# A nanobody against a cyanobacterial acyl carrier protein

This site posed a problem of mixed chemistry. The target, an acyl carrier protein from Cyanophyceae, presented aliphatic and aromatic side chains on helices and loops, interspersed with acidic and basic ones. A nanobody (VHH) had to cover the nonpolar surface while accommodating the charges around it. Structures and effects on binding alike were computational calls, based on how a predicted interface was rated, and none was measured.

Target sequence: MSNQPLTTLEKSTITSEIVSLILANVRDIAEEQDIEISDNLDENTPLFGKHGLFDSLGLVSLVVAVEEAIADKYGVTVSLADEKAMSQKHSPYRNISSLAEYASSLIPTET

Starting nanobody: QVQLQESGGGLVQAGGSLRLSCAASGNIDDLITIGWYRQAPGKEREFVAAIVLLATLLYADSVKGRFTISRDNAKNTVYLQMNSLKPEDTAVYYCASGGPEYWGQGTQVTVSS

Modelled complex:
């Protein structure tokens, strides 16, 4: 119980931090592109597609911004468009939560 | 709905080359990913190559340097150029997209030694 609960809490905290980081970048990009954001923006908001916030270019901008923010906050370089992402059962780009969970999985918890 | 149709598969000697084509009925710029997966008999499907977020090219380690993915937007078509083919490359090759997900019917590639 001892090590795994601590590791699980550490990952949950990182995921929550990344959700906040993604939300901030979504707001910045939406403002830059004059996209109206509802007060109901949350981690389940779709990022792309028929009901998503962004077109292809907006999603690319978000992914790059998130990669840069992760490097700044955690000191690691990650790619959110890597081979592991292509092997996921479900797309990591579906919504903010799925992107944050994927990004968290790429951040080492050094022990 | 987007339909994906593969062509170009066949039988080839080891060391040979083939080019696979994936024609899409919808605009491939509206897809987060488009690329290729393969499945050999008795094995799980595995990633081969993809174009991600319009421009990033990804390859599985087993095919790097031998396979090249490309696109022709005028024809709305994605290609997989396969060089230096090995018997281990024998599989059904599927064109597939993500965001949203669509799959082709597959094309057989057989590499004889």
């Amino acid at each position: 119980m001892s090590n795994q609960p601590l590791t699980t809490l550490e990952k949950s905290t990182i995921t929550s931090e990344i959700v906040s980081l993604i939300l901030a970048n979504v707001r910045d990009i939406a403002e830059e592109q004059d996209i109206e954001i509802s007060d109901n923006l949350d981690e389940n908001t779709p990022l792309f597609g028929k009901h998503g916030l962004f077109d292809s270019l907006g999603l690319v901008s978000l992914v790059v911004a998130v990669e840069e923010a992760i490097a700044d906050k955690y000191g690691v370089t990650v790619s959110l468009a890597d081979e592991k992402a292509m092997s996921q059962k479900h797309s990591p780009y579906r919504n903010i939560s799925s992107l944050a969970e994927y990004a968290s999985s790429l951040i080492p918890t050094e022990t | 709905q987007v339909q994906l149709q593969e062509s170009g598969g066949g039988l080839v000697q080891a060391g040979g080359s083939l080019r696979l084509s994936c024609a899409a009925s919808g605009n491939i710029d509206d897809l987060i990913t488009i690329g290729w997966y393969r499945q050999a008999p008795g094995k799980e499907r595995e990633f081969v190559a993809a174009i991600v977020l319009l421009a990033t090219l990804l390859y599985a380690d087993s095919v790097k340097g031998r396979f090249t993915i490309s696109r022709d937007n005028a024809k709305n078509t994605v290609y997989l150029q396969m060089n230096s083919l090995k018997p281990e490359d024998t599989a059904v090759y599927y064109c597939a997209s993500g965001g949203p997900e669509y799959w082709g019917q597959g094309t057989q590639v057989t590499v004889s030694s």

Residues are numbered sequentially along each chain, without an antibody numbering scheme. Every change was made in the binder, on the best design so far, here called the reference.

In the starting model, binder Ile32 in CDR1 lay against target Phe48, Leu59 and Tyr93, and Leu53 in CDR2 against target Leu59, Val60 and Val63. Binder Thr33, Phe47, Val52 and Leu58 surrounded target Met86, whose backbone accepted a hydrogen bond from framework Tyr37.

## CDR1 and CDR2 at the target helices

In trial 1, p.Leu53Arg was predicted to destabilize the complex, and the starting design remained the reference. The leucine had covered target Leu59, Val60 and Val63, whereas the variant could not be placed with confidence. That aliphatic patch offers nothing to compensate a guanidinium group for lost water, which probably made it a poor home for arginine.

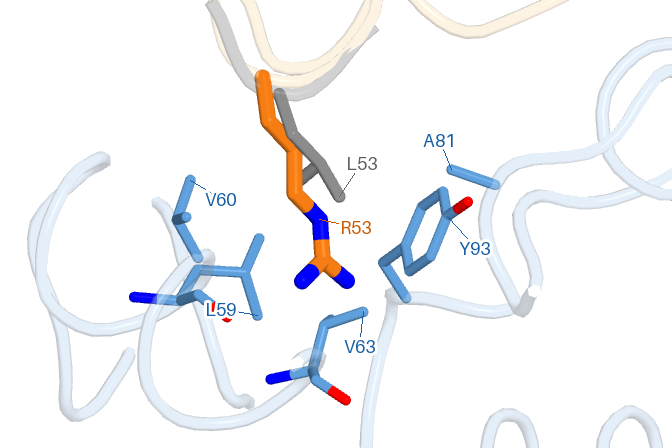
p.Leu53Arg, with the variant laid onto the earlier design's pose, showing the old side chain in gray, the new one in orange and target Leu59, Val60, Val63, Ala81 and Tyr93 in blue. Here and below, any dashes link polar atoms that lie close in one sampled model; the discussion ignores those that don't recur across predictions.

Trial 2, p.Thr33Val/p.Ala50Leu, was predicted to be deleterious and was dropped. Binder Thr33 had rested on target Met86, which Ala50 in CDR2 only grazed. No reliable binding mode emerged for the variant. Valine is about the size of threonine, while leucine is much larger than alanine, so crowding at position 50 was plausible, though untested on its own.

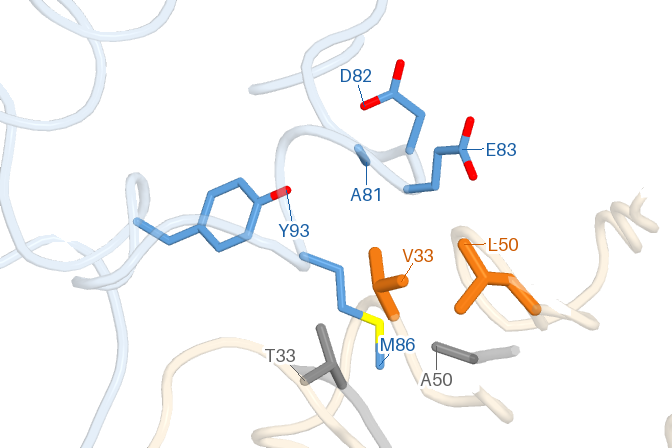
p.Thr33Val/p.Ala50Leu with target Ala81, Asp82, Glu83, Met86 and Tyr93.

The prediction for p.Thr33Ala, in trial 3, was neutral, so the reference kept its threonine. Alanine still touched target Met86. The threonine hydroxyl therefore seemed to contribute little, and a methyl group was enough to maintain the contact.

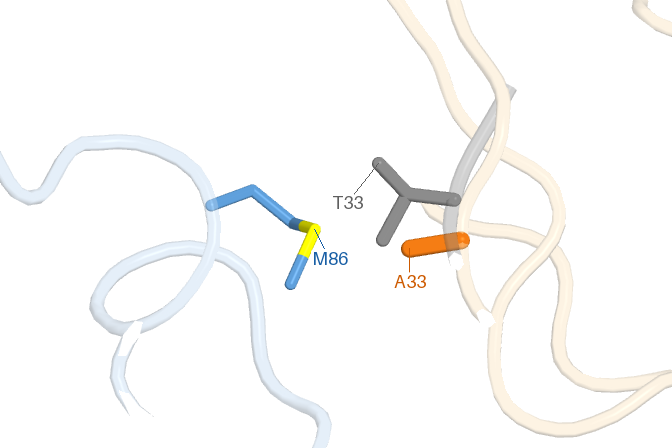
p.Thr33Ala beside target Met86.

Trial 4 combined p.Leu54Ile/p.Thr56Ile, which was predicted to leave stability essentially unchanged and was not retained. Both positions lie in CDR2. Isoleucine 54 met target Ser56 as leucine had, and binder residue 56 remained at the fringe of target Ala81. The altered side chains apparently found no further surface to bury.

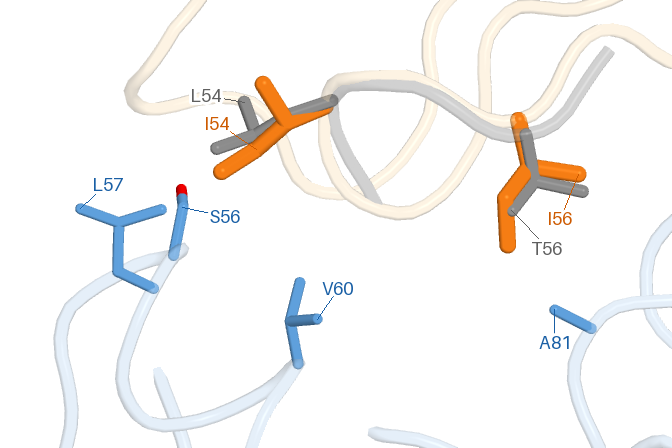
p.Leu54Ile/p.Thr56Ile with target Ser56, Leu57, Val60 and Ala81.

## CDR3 and the surface around target Met86

In trial 5, p.Gly98Ile was predicted to stabilize the complex, and this variant became the reference. The CDR3 glycine had made no consistent contact. Isoleucine packed against target Met86 and formed a backbone hydrogen bond to target Ser91, while binder Pro100 came to rest on target Phe48. A branched side chain both adds nonpolar surface and restricts the backbone, so it may have helped settle the loop against the target.

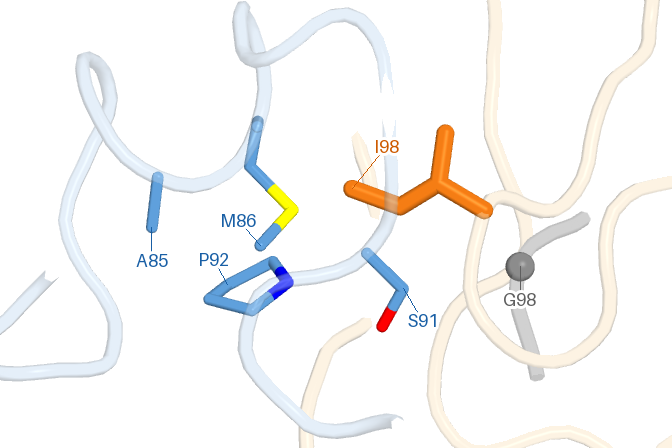
p.Gly98Ile with target Ala85, Met86, Ser91 and Pro92.

For p.Val52Ile/p.Glu101Asp, trial 6 returned a deleterious prediction, and neither change was kept. Binder Val52 had contacted target Met86, and isoleucine reached target Ala81 as well. Residue 101 in CDR3 had no steady partner as either acid. These contacts did not explain the decline.

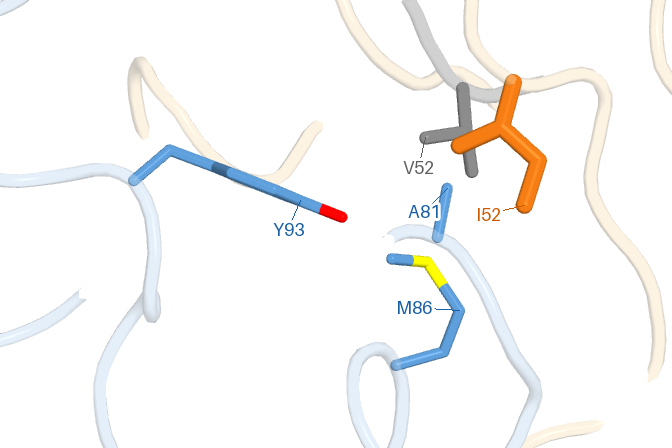
p.Val52Ile with target Ala81, Met86 and Tyr93.

Trial 7, p.Thr33Ile/p.Glu101Ala, was predicted to destabilize the complex severely and was discarded. In the reference, binder Thr33 touched target Met86 and Glu101 had no lasting contact. The variant gave no trustworthy pose. It had gained bulk in CDR1 and lost a charge in CDR3, and the trial could not distinguish those effects from each other or from their combination.

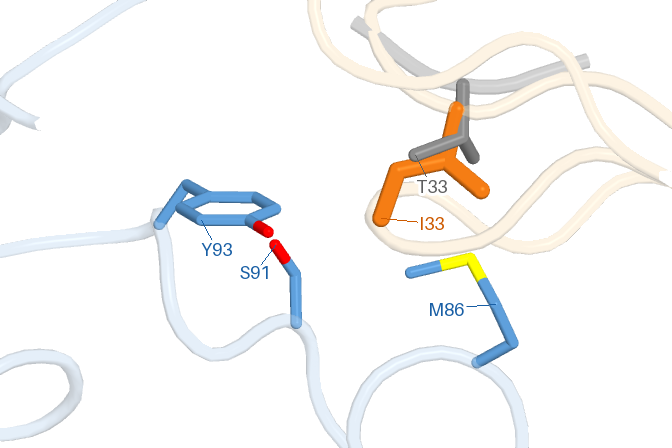
p.Thr33Ile with target Met86, Ser91 and Tyr93.

In trial 8, p.Leu31Phe was predicted to be deleterious, leaving the reference as it was. Leucine and phenylalanine both merely brushed target Ser56, but binder Ile98 lost its contact with target Met86. The ring in CDR1 gained no packing of its own and may have disturbed the neighboring loops indirectly.

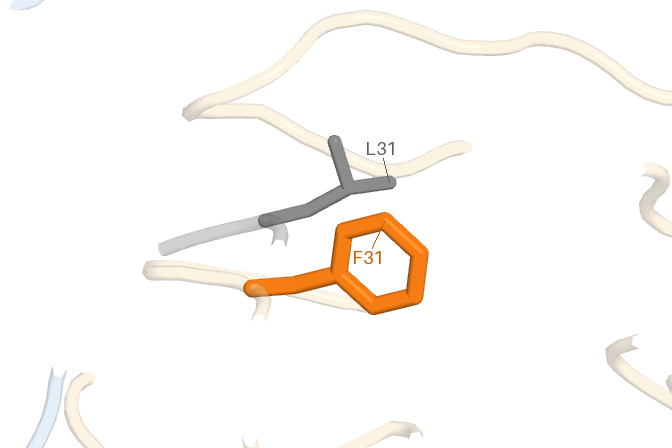
p.Leu31Phe, with no target residue near enough to be drawn.

The pair in trial 9, p.Ala50Ile/p.Ile98Thr, was predicted to be strongly deleterious and was rejected. Binder Ala50 had sat at the edge of target Met86, while Ile98 packed on that methionine and bonded through its backbone to target Ser91. The variant's placement was uncertain. Crowding at position 50 would fit trial 2, but a smaller, more polar residue 98 could also have weakened the modelled packing.

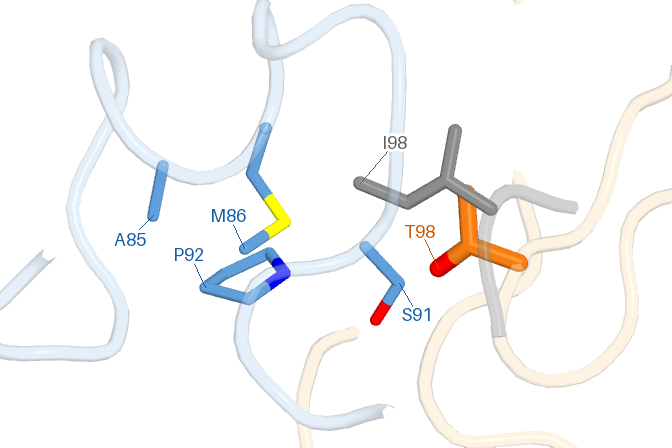
p.Ile98Thr with target Ala85, Met86, Ser91 and Pro92.

## The target's aromatic residues and the CDR2 face

Trial 10, p.Ile32Val/p.Gly99Ala, was predicted to be beneficial, and both changes entered the reference. Valine 32 kept the contacts with target Phe48 and Leu59, giving up Tyr93 and picking up Ser56. In CDR3, Gly99 had only skimmed target Phe48 and Ser91, whereas alanine packed against Phe48 and Tyr93. The changes may have been complementary, with CDR1 yielding room at the tyrosine and CDR3 filling it, but neither was tried alone.

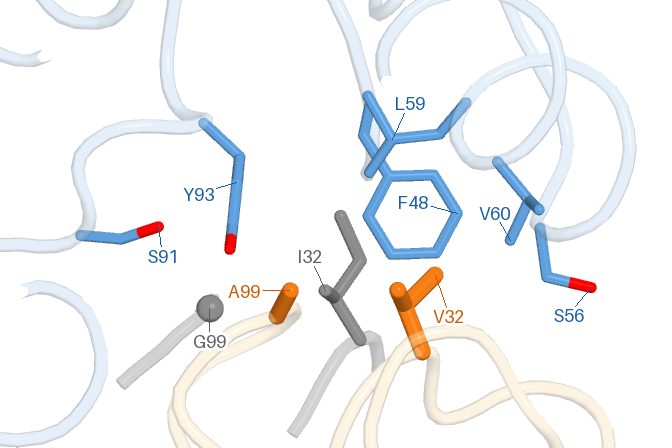
p.Ile32Val/p.Gly99Ala with target Phe48, Ser56, Leu59, Val60, Ser91 and Tyr93.

A large destabilization was predicted for p.Leu53Thr/p.Tyr59Ile in trial 11, so the reference stood. Binder Leu53 had by then spanned target Val60, Val63 and Ala81, of which threonine reached only Val60. Binder Leu54 also left target Ser56, while residue 59 stayed marginal to target Glu83. New contacts from binder Phe47 to target Ser87, and a salt bridge from binder Glu101 to target Arg94, did not compensate. Poorer coverage of the aliphatic patch was the likeliest cause, although loss of the tyrosine could have contributed.

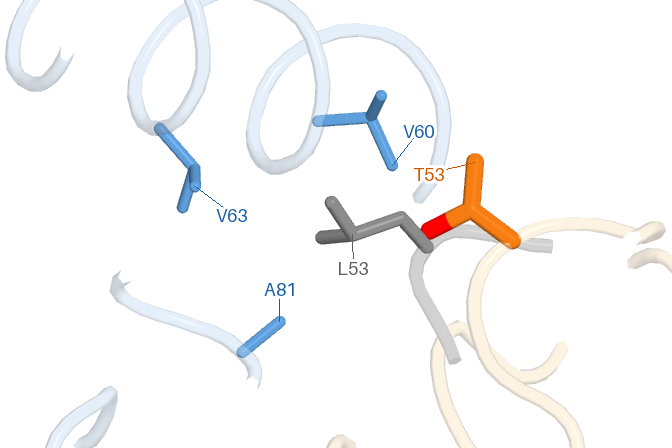
p.Leu53Thr with target Val60, Val63 and Ala81.

Trial 12 introduced p.Leu58Lys, which was predicted to be highly deleterious and was set aside. The CDR2 leucine had packed against target Asp82, but lysine made only glancing contact with Ala81 and Asp82. Despite the nearby acids, no salt bridge formed. Lysine seemed to surrender the packing without gaining a polar interaction in return.

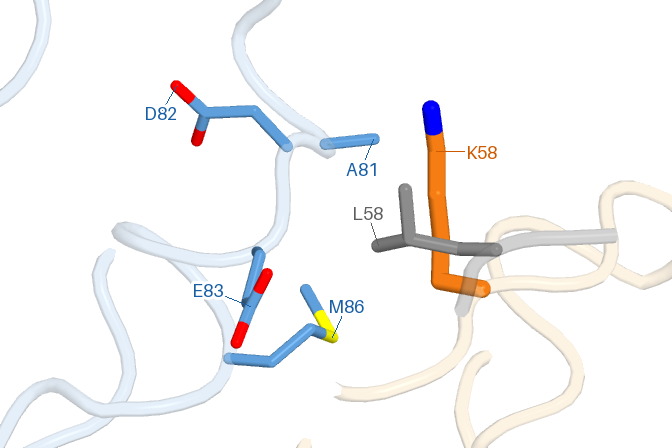
p.Leu58Lys with target Ala81, Asp82, Glu83 and Met86.

In trial 13, p.Leu53Val/p.Tyr59Lys was predicted to destabilize the complex markedly and was not carried forward. Binder Leu53 had covered target Val60, Val63 and Ala81, with Tyr59 just reaching target Glu83. The variant had no dependable pose. Valine is nonpolar but short, so the result suggested that reach mattered at position 53. As in trial 11, however, Tyr59 had been replaced too.

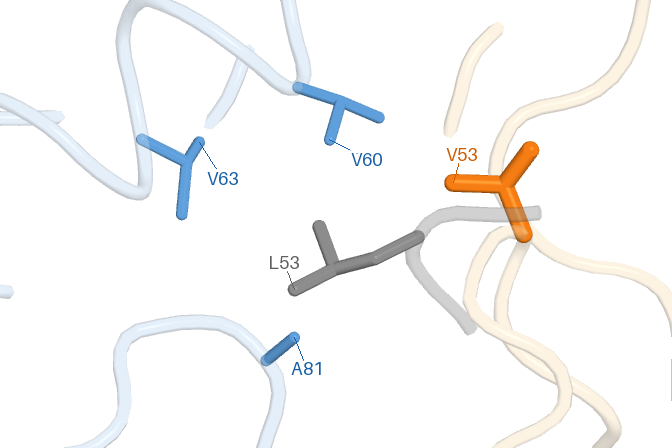
p.Leu53Val with target Val60, Val63 and Ala81.

Trial 14, p.Val32Ser/p.Val52Leu, also left the reference in place, being predicted to be strongly deleterious. Binder Val32 had contacted target Phe48, Ser56 and Leu59, and serine retained only Phe48. Leucine 52 had the same partners as valine, target Ala81 and Met86. The visible loss was thus in CDR1, where a small hydroxyl-bearing residue probably covered the nonpolar surface poorly, though a cost at position 52 could not be excluded.

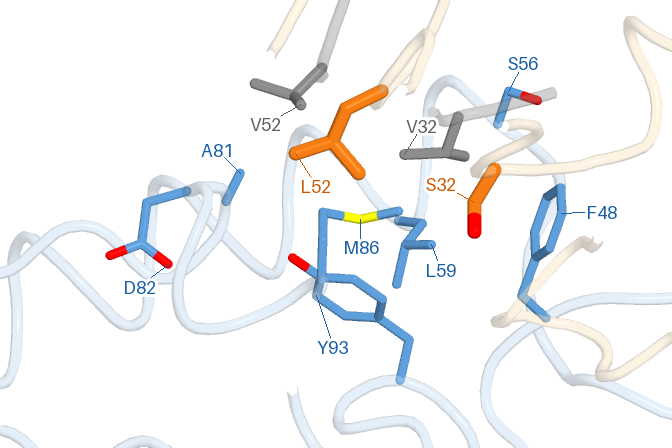
p.Val32Ser/p.Val52Leu with target Phe48, Ser56, Leu59, Ala81, Asp82, Met86 and Tyr93.

With p.Leu53Phe/p.Pro100Asn, trial 15 was predicted to stabilize the complex and supplied the new reference. Phenylalanine kept target Val60, Val63 and Ala81 and extended to Tyr93. Asparagine 100 only brushed target Phe48, Gly49 and Lys50, where proline had packed on Phe48, and binder Glu101 gained a salt bridge to target Arg94. Binder Val32 lost target Leu59, binder Leu54 lost target Ser56, and the Ile98 backbone bond to target Ser91 disappeared. Broader nonpolar coverage and a repositioned CDR3 could each have outweighed those losses.

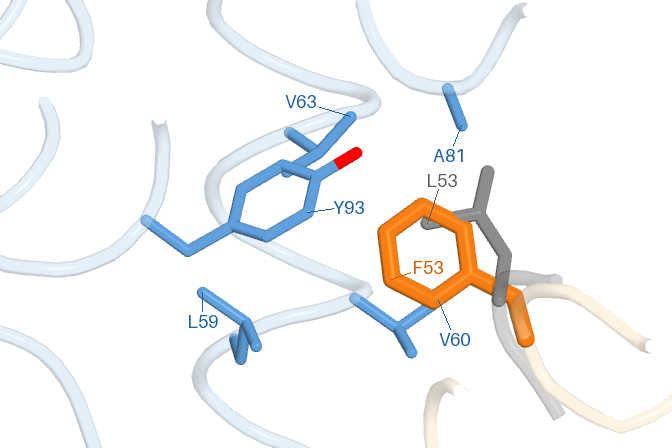
p.Leu53Phe with target Leu59, Val60, Val63, Ala81 and Tyr93.

## The acidic rim and the CDR1 contacts

In trial 16, p.Leu58Arg was predicted to be neutral, and leucine was retained. It had packed on target Asp82 and Met86. Arginine kept Asp82 and donated a hydrogen bond to the backbone of target Ala81. Elsewhere, binder Asp30 gained a backbone hydrogen bond to target Ser56, and binder Val32 and Ile98 reached target Leu59 and Gln88, respectively. Positive charge was therefore tolerable here, perhaps because arginine, unlike lysine in an earlier reference, found a polar partner and preserved some packing.

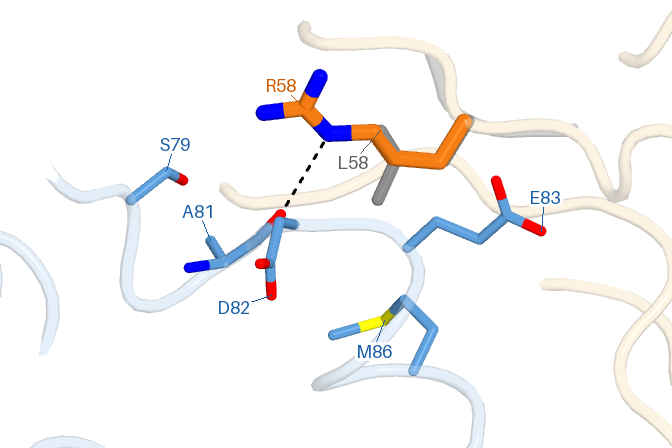
p.Leu58Arg with target Ser79, Ala81, Asp82, Glu83 and Met86.

The changes of trial 17, p.Asp29Ser/p.Leu58Val, were together predicted to be deleterious and were dropped. Binder Asp29 had packed against target Asp55 and Ser56 and hydrogen-bonded to both the backbone and side chain of that serine. Serine 29 kept only a bond through its own backbone. Valine 58 touched target Glu83 instead of Asp82 and Met86, and binder Ala99 lost target Tyr93. A carboxylate suits the exposed amides at a helix start such as Ser56, but either shortened side chain might have been responsible.

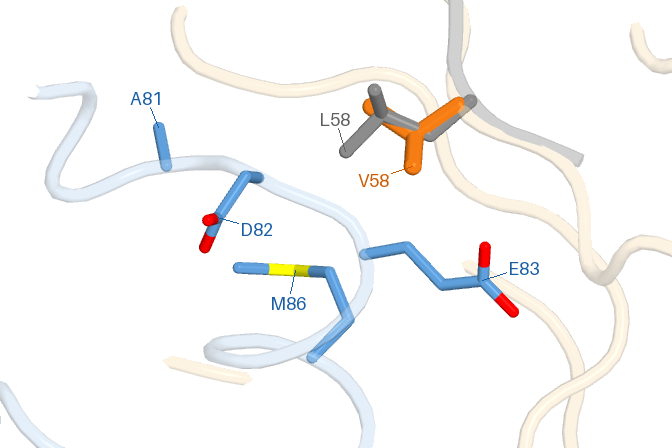
p.Leu58Val with target Ala81, Asp82, Glu83 and Met86.

Trial 18, p.Val32Arg/p.Val52Ile, was predicted to destabilize the complex greatly, and the reference was unchanged. Binder Val32 had rested on target Phe48 and Ser56, whereas arginine held no steady contact. Isoleucine 52 preserved the contacts with target Ala81 and Met86. Binder Ile98 gained target Phe48, Tyr93 and a backbone bond to Ser91, but binder Thr33, Ala99 and Glu101 lost their packing on target Met86, Tyr93 and Ser91, respectively. A long, charged residue probably could not occupy the valine's place and shifted the interface, although the change at position 52 may have shared the blame.

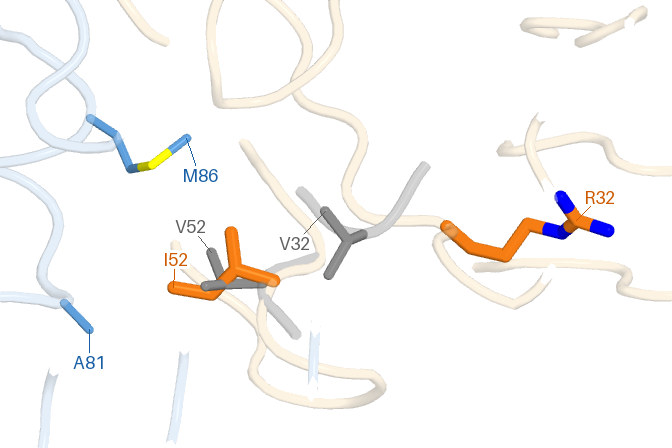
p.Val32Arg/p.Val52Ile, with the old binder laid onto the new pose, beside target Ala81 and Met86.

In trial 19, p.Thr33Ile was predicted to be beneficial and was adopted. Threonine had contacted target Met86, and isoleucine bridged Met86 and Tyr93, plausibly burying more nonpolar surface. The same change had been part of the unfavorable pair in trial 7. That result may have reflected the loss of Glu101 or the different surrounding residues at the time.

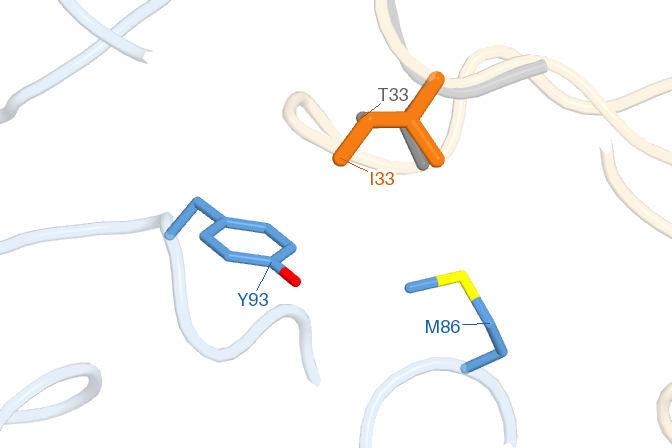
p.Thr33Ile with target Met86 and Tyr93.

## The interface as a whole

The best design carried p.Ile32Val/p.Thr33Ile/p.Leu53Phe/p.Gly98Ile/p.Gly99Ala/p.Pro100Asn. Its complex was confidently modelled and predicted to be far more stable than the starting one.

Final nanobody: QVQLQESGGGLVQAGGSLRLSCAASGNIDDLVIIGWYRQAPGKEREFVAAIVFLATLLYADSVKGRFTISRDNAKNTVYLQMNSLKPEDTAVYYCASIANEYWGQGTQVTVSS

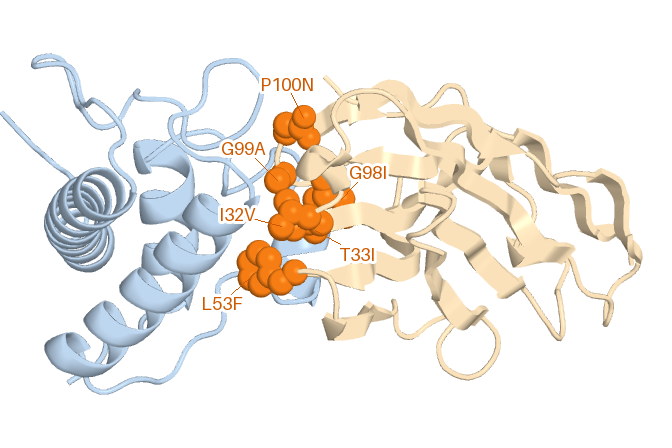
The whole final complex, with the target in pale blue, the binder in pale orange and the side chains that differ from the start as orange spheres.

The predictions favored a nonpolar core around target Met86, formed by binder Ile33, Phe47, Val52 and Ile98. The isoleucines at 33 and 98 had the clearest support, since each was beneficial as a single change. Target Val60, Val63 and Ala81 suited a large hydrophobic residue at binder position 53, while compact Val32 and Ala99 fitted against target Phe48, with Ala99 also reaching Tyr93.

Around that core, the final model held polar anchors. Binder Asp29 hydrogen-bonded to target Ser56, Tyr37 to the target Met86 backbone and the Ala99 backbone to target Ser91. Binder Glu101 and framework Glu44 formed salt bridges with target Arg94 and Lys89, respectively. Binder Asp61 remained near the like-charged target Glu83, a possible repulsion that was never tested.

The predictions argued against arginine or short side chains at binder position 53, polar or charged residues at 32, phenylalanine at 31 and lysine at 58, where leucine or arginine served. They also leaned against enlarging Ala50 or Val52 and replacing Asp29, Tyr59 or Glu101. Much of that caution came from paired changes, so it is less certain than the evidence from single ones.